# Nanobody design against a Zwartia CMD domain-containing protein

Target, the CMD domain-containing protein from Zwartia (possibly a single domain of it): MTNPPASAPQQDTLDRILGLTPGSLAFETRHQRAKVVDATQASEDLLLGAPIEGLPMSDRLLVALLACALTPSPELSAEYARRLHALNVPASLIESVSQGMIEQIQDTRLKQILSFTNTLITEPIKADKQALLTLQASGLTTPQITALAQLIAFVSYQVRVSAGLKALKTFGAQS

Starting nanobody, numbered sequentially along the chain: QVQLVESGGGLVQPGRSLRLSCAASGYLSGFFFEAWYRQAPGKQRELVASIILSILLLYADSVKGRFTISRDNGKNTVYLQMNSLKPEDTAVYYCNVFLGHYWGQGTQVTVSS

A model of the two together, with the target as the first chain:
């Protein structure tokens, strides 16, 4: 089984899903910090666009979807669900994860990954040494656990940025 | 603009300690991801320690129990306390935020007798 090659250049994900257009208040304000905008998209491309050994794209997108369900973000949830559908992930799994429901997942490794995701977002104090040992017992290496934690943190950041941009977009439309 | 200023490197004997500091300024959410990396001559840059979501501390196996990463939120500064230093810890140490997109200039740590 082979991974597809790197994708063609894409519009910035947050600009696209939030409908930010050049000239609008929200777009112009966001892009005054061009290096942050570029770093945000590059982080997404690294964590959700490039291969990561032992963390298939479908698993990473399910993590992202769960994080968006728990935080929450309707726009990011819809985007990550769309990407999962494009990978032919079963619709029932996508729907369950989008509702924060992971108890019925039969794949033990995936269930542990999603359980850790839930813990880190909803009860971060419990994301301690024991939680990490549980992931290791499920077969994840230290680099894979690090990448998983980075992904969860990135999506949490992405949700906050999205919420701020939505608020700014609403303010600009009222002027 | 995010700016990173590293300090605290030097030449020390094996078994001694050093404390590295990385002061960050500009737009920086702080608790998303902060890390220390190192690069020894002829080797690839490697992750040493990281703080994720201000709570989860992750360490490379080679430094567990000897190194401690911490953060002073009031000063927007990330620290790396390095105890029981070994010659194998000799490297340029880099502060990093935002998953490898913002780097400091690096500070040299040399451990030799």
């Amino acid at each position: 089984m082979t991974n597809p090659p790197a994708s063609a250049p894409q519009q910035d994900t947050l600009d696209r899903i939030l409908g930010l257009t050049p000239g609008s208040l929200a777009f112009e304000t966001r892009h005054q910090r061009a290096k942050v905008v570029d770093a945000t998209q590059a982080s997404e491309d690294l964590l959700l666009g490039a291969p990561i050994e032992g963390l298939p794209m479908s698993d990473r997108l399910l993590v992202a979807l769960l994080a968006c369900a728990l935080t929450p973000s309707p726009e990011l949830s819809a985007e990550y669900a769309r990407r999962l559908h494009a990978l032919n992930v079963p619709a029932s799994l996508i729907e369950s994860v989008s509702q924060g429901m992971i108890e019925q997942i039969q794949d033990t490794r995936l269930k542990q990954i999603l359980s850790f995701t839930n813990t880190l977002i909803t009860e971060p104090i419990k994301a301690d040494k024991q939680a990490l040992l549980t992931l290791q017992a499920s077969g994840l290496t230290t680099p894979q656990i690090t990448a998983l934690a980075q992904l969860i943190a990135f999506v949490s950041y992405q949700v906050r940025v999205s919420a701020g941009l939505k608020a700014l977009k609403t303010f600009g439309a009222q002027s | 603009q995010v700016q990173l200023v590293e300090s605290g490197g030097g030449l020390v004997q094996p078994g001694r300690s050093l404390r590295l500091s990385c002061a960050a300024s500009g737009y920086l959410s702080g608790f998303f991801f902060e890390a220390w990396y190192r690069q020894a001559p002829g080797k690839q840059r490697e992750l040493v320690a990281s703080i994720i979501l201000s709570i989860l501390l992750l360490y490379a196996d080679s430094v567990k129990g000897r190194f401690t990463i911490s953060r002073d939120n009031g000063k927007n500064t990330v620290y790396l306390q390095m105890n029981s230093l070994k010659p194998e810890d000799t490297a340029v140490y880099y502060c990093n935020v935002f998953l490898g997109h913002y780097w400091g200039q690096g500070t040299q740590v040399t451990v030799s007798s």

All structures and binding changes here are computed predictions, and none has been checked by experiment.

## The aromatic residues of CDR1 and CDR3

The first mutant changes the binder's F to D at position 32, F to L at position 98 and H to P at position 101. F32 rests on target A153, F154 and Y157, F98 on A39, T40 and Y157, and H101 on A39 and A42, with a hydrogen bond to S43. Its predicted classification is affinity-reducing. D32 forms a salt bridge with target R160, L98 touches A39 and S43, and P101 keeps only A42. The salt bridge probably cannot repay the lost packing and hydrogen bond.

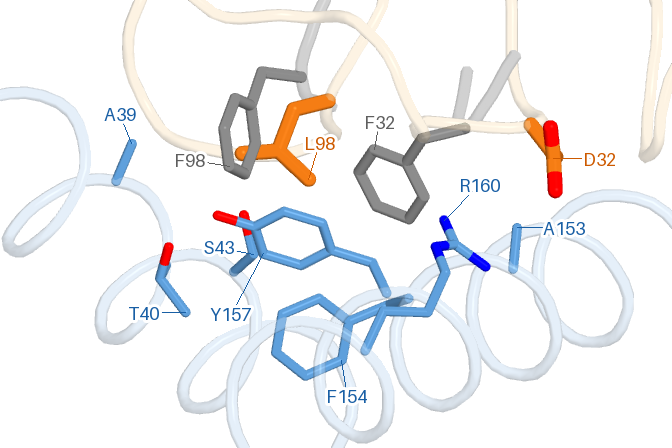
F to L at position 98 and F to D at position 32 near target A39, S43, Y157 and R160, with old side chains gray, new ones orange and target residues blue. The close-ups each come from a single predicted structure, whose polar contacts are dashed; the discussion ignores those that don't recur across predictions.

Binder I52 lies against target A149, L53 against L120 and A153, and F98 against A39, T40 and Y157. If we introduce I to K at position 52, L to V at position 53 and F to L at position 98, the prediction is much looser binding. No reliable pose emerges. Placing lysine's charge on a nonpolar patch is one plausible cause.

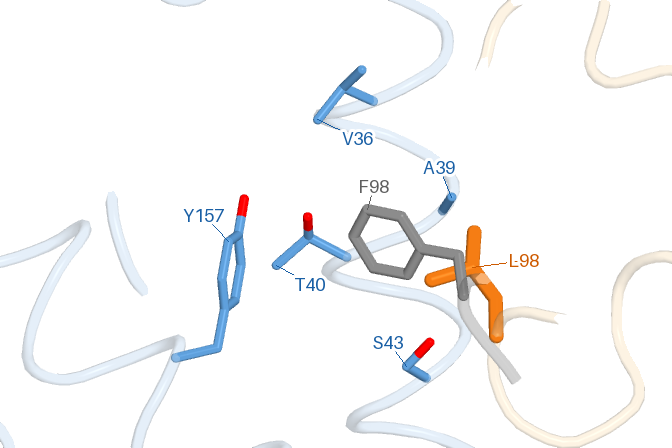
F to L at position 98, with target A39, T40 and Y157.

Three changes are made to CDR1: Y to I at position 27, F to I at position 31 and F to L at position 33. Only F33 has a steady partner, target Q150. The predicted outcome for binding is essentially no change, and the starting design remains the incumbent. L33 still meets Q150, while I27 and I31 find no lasting contact, suggesting that these rings contribute little in this pose.

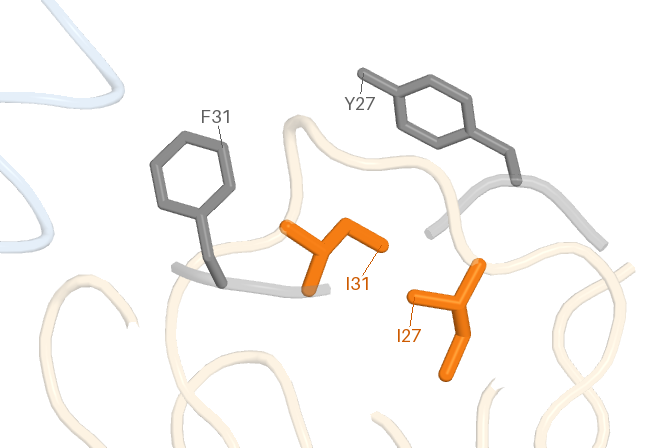
Y to I at position 27 and F to I at position 31, with the old binder laid onto the new pose and no target residue close enough to draw.

## CDR2 and the target surface around L120 and L132

This mutant carries E to M at position 34, L to F at position 53 and L to I at position 58. E34 has no stable partner, L53 touches target L120 and A153, and L58 touches L132 and T146. It is classed as affinity-enhancing in the prediction and becomes the incumbent. F53 extends its reach to target I152 and S156, I58 keeps L132, and M34 makes no steady contact. Binder F32 also picks up target R160 and S156. A ring filling more of the hydrophobic surface is a likely explanation, though no mutation is tested alone.

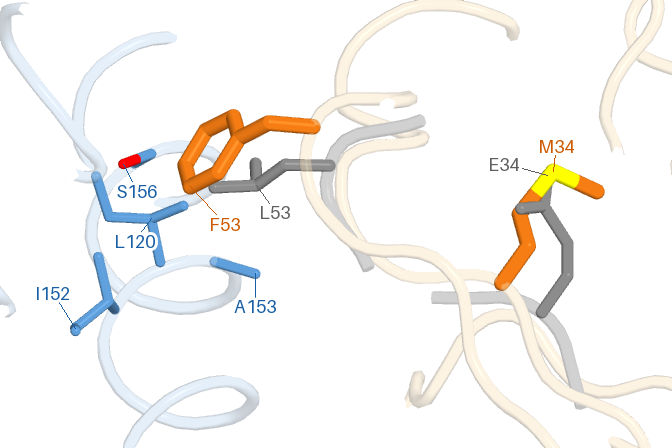
L to F at position 53 and E to M at position 34, with target L120, I152, A153 and S156.

In the incumbent, I52 touches target A149, and F98 lies on target L47 and Q150 while its backbone bonds to S43. With I to F at position 52 and F to W at position 98, we see much looser predicted binding. F52 adds Q150, but W98 moves to V36, A39 and Y157. Binder F53 loses I152 and S156, and G100 loses its backbone bond to A39. The larger rings may displace their neighbors.

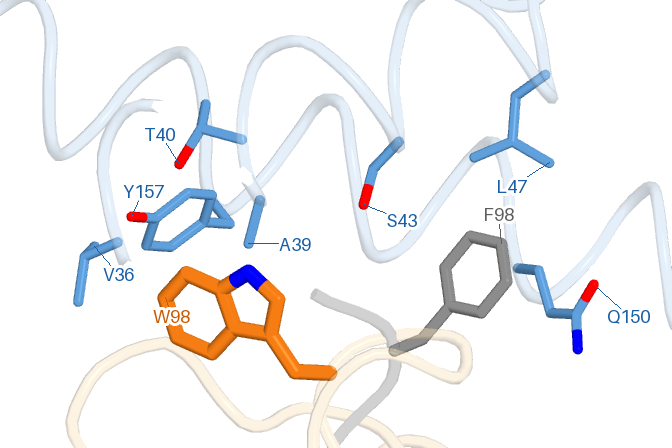
F to W at position 98, with target V36, A39, L47, Q150 and Y157.

The binder next receives G to A at position 30, which grazes target Y157 and R160, and I to P at position 58, which rests on L132. The computed outcome is a steep decline in binding. A30 has no steady partner, P58 touches L132 and T142, and the pose shifts, separating binder I55 from target P124. Both mutations restrict the backbone, which may disturb the loops.

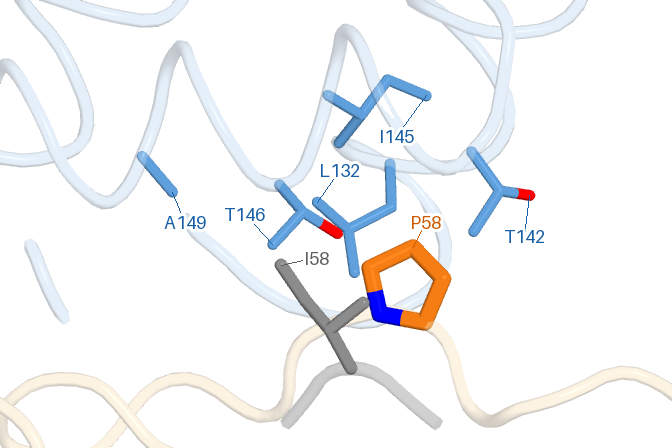
I to P at position 58, with target L132, T142 and T146.

## The Y157 face and the CDR2 edge

This mutant has F to D at position 32 and L to P at position 99. F32 covers target A153, S156, Y157 and R160, and L99 touches A39 and Y157. The predicted classification is affinity-reducing. D32 keeps A153 and again pairs with R160, P99 keeps only Y157, and CDR3 loses backbone bonds to target A39 and S43. Once more, the charge pair seems insufficient to offset losses elsewhere.

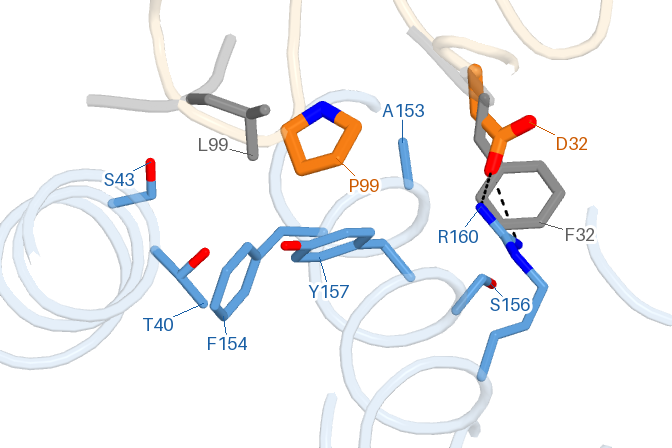
F to D at position 32 and L to P at position 99, with target A153, Y157 and R160.

Binder F53 sits among target L120, I152, A153 and S156, and I58 is on L132. If we introduce F to Y at position 53 and I to F at position 58, binding is expected to be much looser. The complex cannot be placed with confidence, so contacts offer no explanation, although both mutations add bulk.

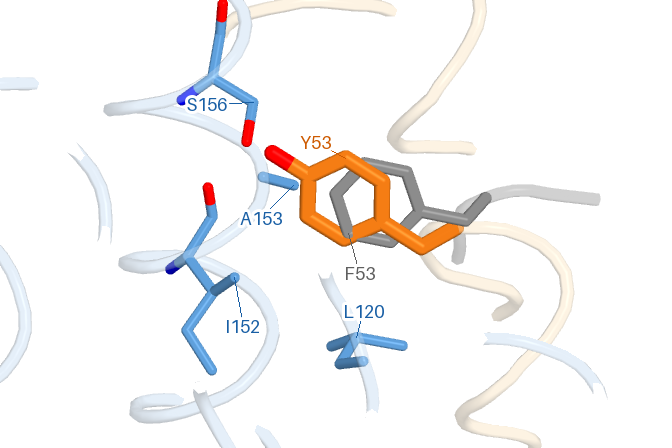
F to Y at position 53, with the mutant laid onto the earlier pose beside target L120, I152, A153 and S156.

The binder is changed from Y to R at position 27, which touches target R33, and from I to L at position 55, which touches P124 and I125. The predicted outcome for binding is a decline. R27 only brushes R33, L55 keeps just P124, and binder F98 loses its backbone bond to S43. Repulsion between the arginines may contribute.

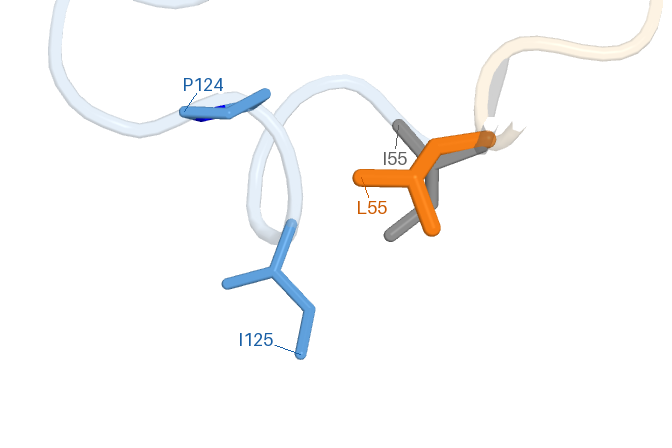
I to L at position 55, with target P124 and I125.

The next mutant combines F to L at position 33, beside target Q150, with I to F at position 58, beside L132. It is classed as strongly affinity-reducing in the prediction. L33 keeps Q150, but F58 leaves L132 for T146 and A149, and binder L56 loses target F116. Since L33 was tolerated earlier, suspicion falls on F58, whose ring may not fit next to L132.

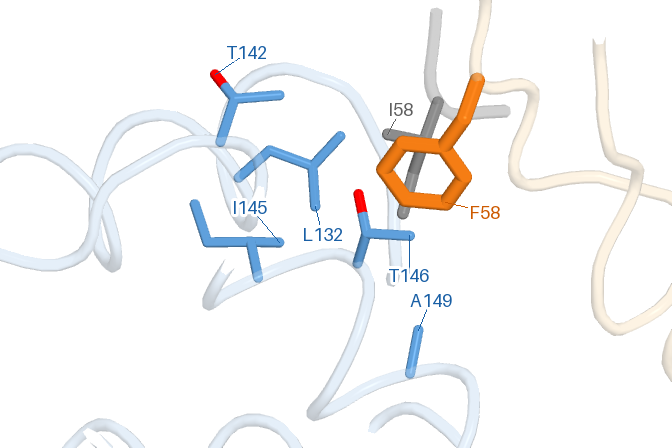
I to F at position 58, with target L132, T146 and A149.

Binder F32 covers the target helix from A153 to R160, I58 meets L132, and F98 meets target S43, L47 and Q150. If we introduce F to Y at position 32, I to N at position 58 and F to N at position 98, predicted binding is far looser. There is no trustworthy pose. All three add polar groups at packing positions, which could be costly to bury.

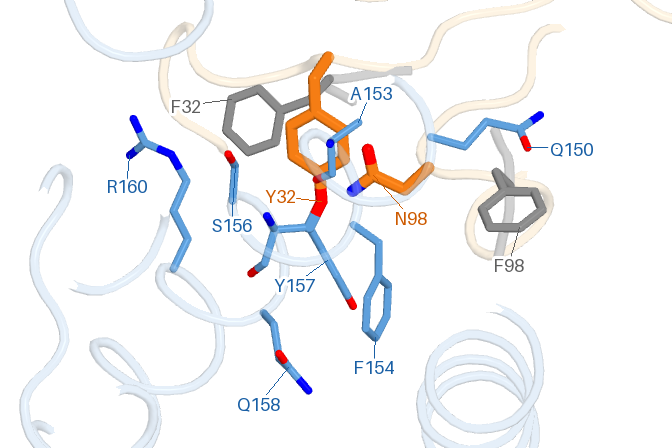
F to Y at position 32 and F to N at position 98, with target Q150, A153, Y157 and R160.

The binder takes Y to L at position 27, F to H at position 33 and I to H at position 58, where the old residues touch target R33, Q150 and L132 respectively. The modelled outcome is a large drop in binding. The pose is too uncertain to interpret, though polar histidine is plausibly a poor partner for L132.

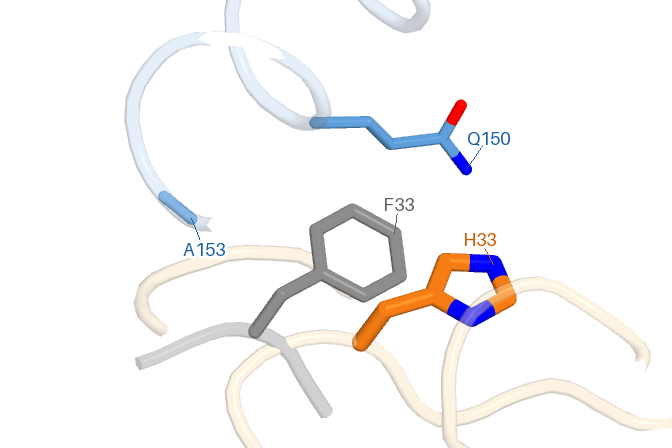
F to H at position 33, with target Q150 and A153.

This mutant has F to P at position 32, I to K at position 55 and L to R at position 99. F32 lies on the target's A153 to R160 stretch, I55 on P124 and I125, and L99 on A39 and Y157. The predicted classification is strongly affinity-reducing. No dependable pose is found, perhaps because a broad ring is removed and charges enter hydrophobic sites.

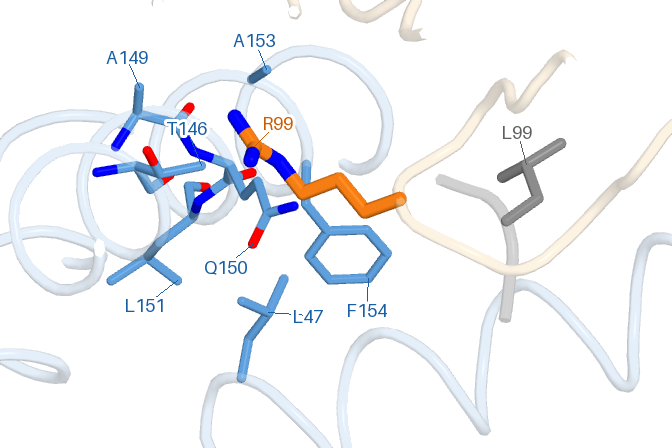
L to R at position 99, with the mutant laid onto the earlier pose near target L47, Q150 and F154.

## The CDR2 tip and CDR3 around target Q150

Binder I52 touches target A149, and I55 touches P124 and I125. If we introduce I to V at position 52 and I to V at position 55, we see tighter predicted binding, and this mutant becomes the incumbent. V52 keeps A149, and V55 keeps only P124. The contacts do not explain the gain, though shorter branched side chains may seat more easily.

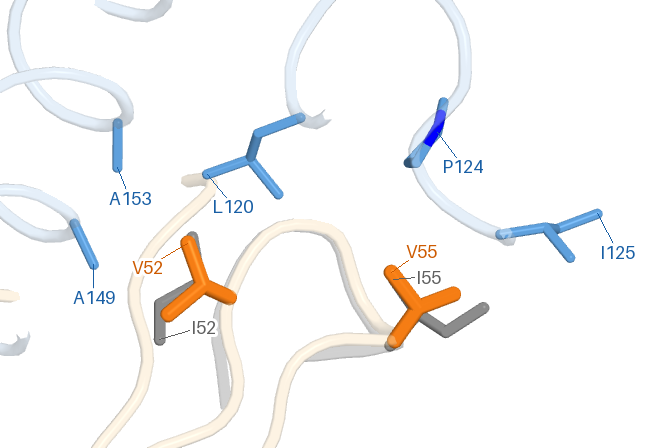
I to V at positions 52 and 55, with target P124, I125 and A149.

The binder now receives S to F at position 29, F to L at position 98 and G to P at position 100. S29 has no steady partner, F98 lies on target L47 and Q150, and the backbones of F98 and G100 bond to S43, with G100 also bonding to A39. The predicted outcome is improved binding, making this the incumbent. F29 reaches target R160, and P100 nestles among target S43, L46, L47 and Q150. L98 moves to A153 and Y157, and both its backbone and binder N96 hydrogen-bond to Q150. L98 appeared earlier in less favored mutants, so its value probably depends on its companions, perhaps a proline that reshapes CDR3.

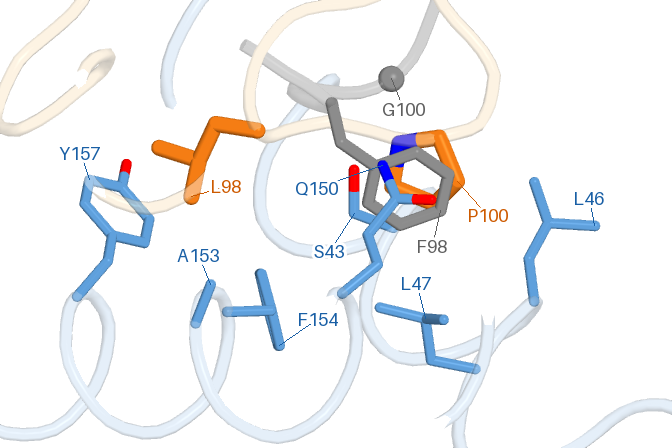
F to L at position 98 and G to P at position 100, with target S43, L46, L47, Q150 and Y157.

This mutant carries F to Y at position 53, which rests on target L120, A153 and S156, and L to I at position 57, which skims L132. It is classed as affinity-reducing in the prediction. Y53 adds P124 and hydrogen-bonds to S156, while I57 remains marginal. The new bond may not repay stripping water from the hydroxyl, although I57 could share responsibility.

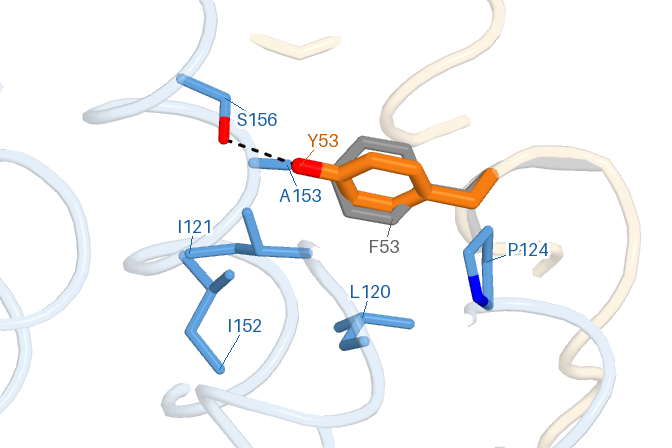
F to Y at position 53, with target L120, P124, A153 and S156.

Binder F33 touches target T146 and Q150, F53 touches L120, A153 and S156, and H101 touches A42, S43 and L46. With F to T at position 33, F to L at position 53 and H to S at position 101, the prediction is much looser binding. T33 hardly reaches A153, L53 loses S156, and S101 keeps only a backbone bond to S43. Binder F32 also loses A153, S156 and Y157, so the smaller residues probably leave the interface underfilled.

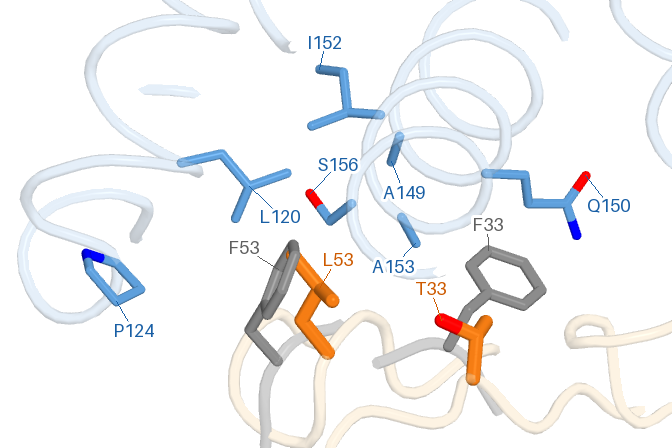
F to L at position 53 and F to T at position 33, with target L120, Q150, A153 and S156.

CDR3 is changed from L to F at position 98, P to L at position 100 and H to F at position 101. L98 meets target Q150, A153 and Y157, P100 meets S43, L46, L47 and Q150, and H101 meets A42, S43 and L46. The computed outcome is a sharp decline in binding. F98 keeps only Y157, L100 loses S43, and F101 moves to A39. The bonds from binder positions 96 and 98 to Q150 disappear, suggesting that the loop's fit depends on these residues together.

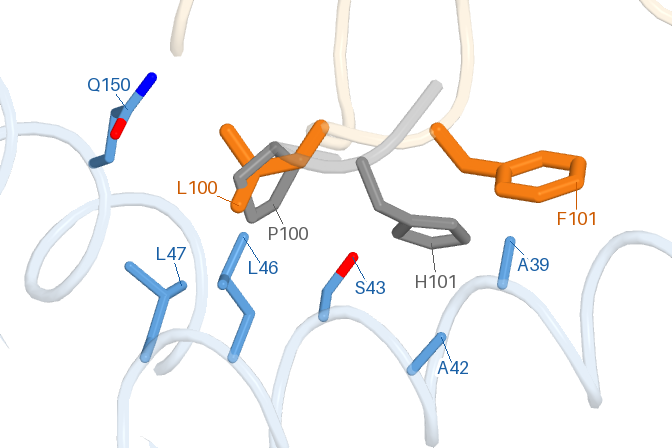
P to L at position 100 and H to F at position 101, with target A39, S43, L46 and L47.

## What the target favors

The best design overall carries F29, M34, V52, F53, V55, I58, L98 and P100. It has a confidently modelled interface and far better predicted binding than the start.

Final nanobody: QVQLVESGGGLVQPGRSLRLSCAASGYLFGFFFMAWYRQAPGKQRELVASIVFSVLLIYADSVKGRFTISRDNGKNTVYLQMNSLKPEDTAVYYCNVLLPHYWGQGTQVTVSS

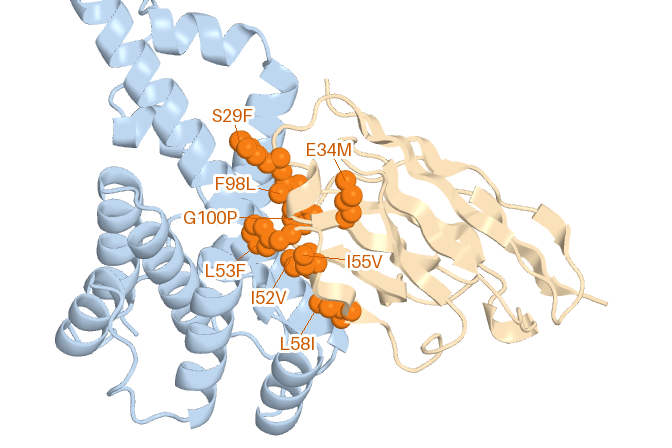
The final complex, with the target pale blue, the binder pale orange and side chains that differ from the start as orange spheres.

The predictions favor a largely hydrophobic binder with carefully sized side chains, though every mutation was assessed alongside others. Phenylalanines at binder positions 29, 32 and 53 cover target R160, Y157, A153 and L120, and position 33 offers a sizeable nonpolar side chain to Q150. CDR2 otherwise favors aliphatic residues: valines at 52 and 55 against target A149 and P124, and L56 and I58 against L132. In CDR3, the favored combination is L98, L99, P100 and H101, which packs across the target's A39 to L47 helix and Y157, while N96 and the L98 backbone hydrogen-bond to Q150.

The predictions disfavor mutants with charges at binder positions 32, 52, 55 or 99, tyrosine or smaller residues in place of F53, and rings or polar groups at 58. An extra salt bridge or hydrogen bond is no guarantee of better predicted binding, and close nonpolar fit appears to matter more.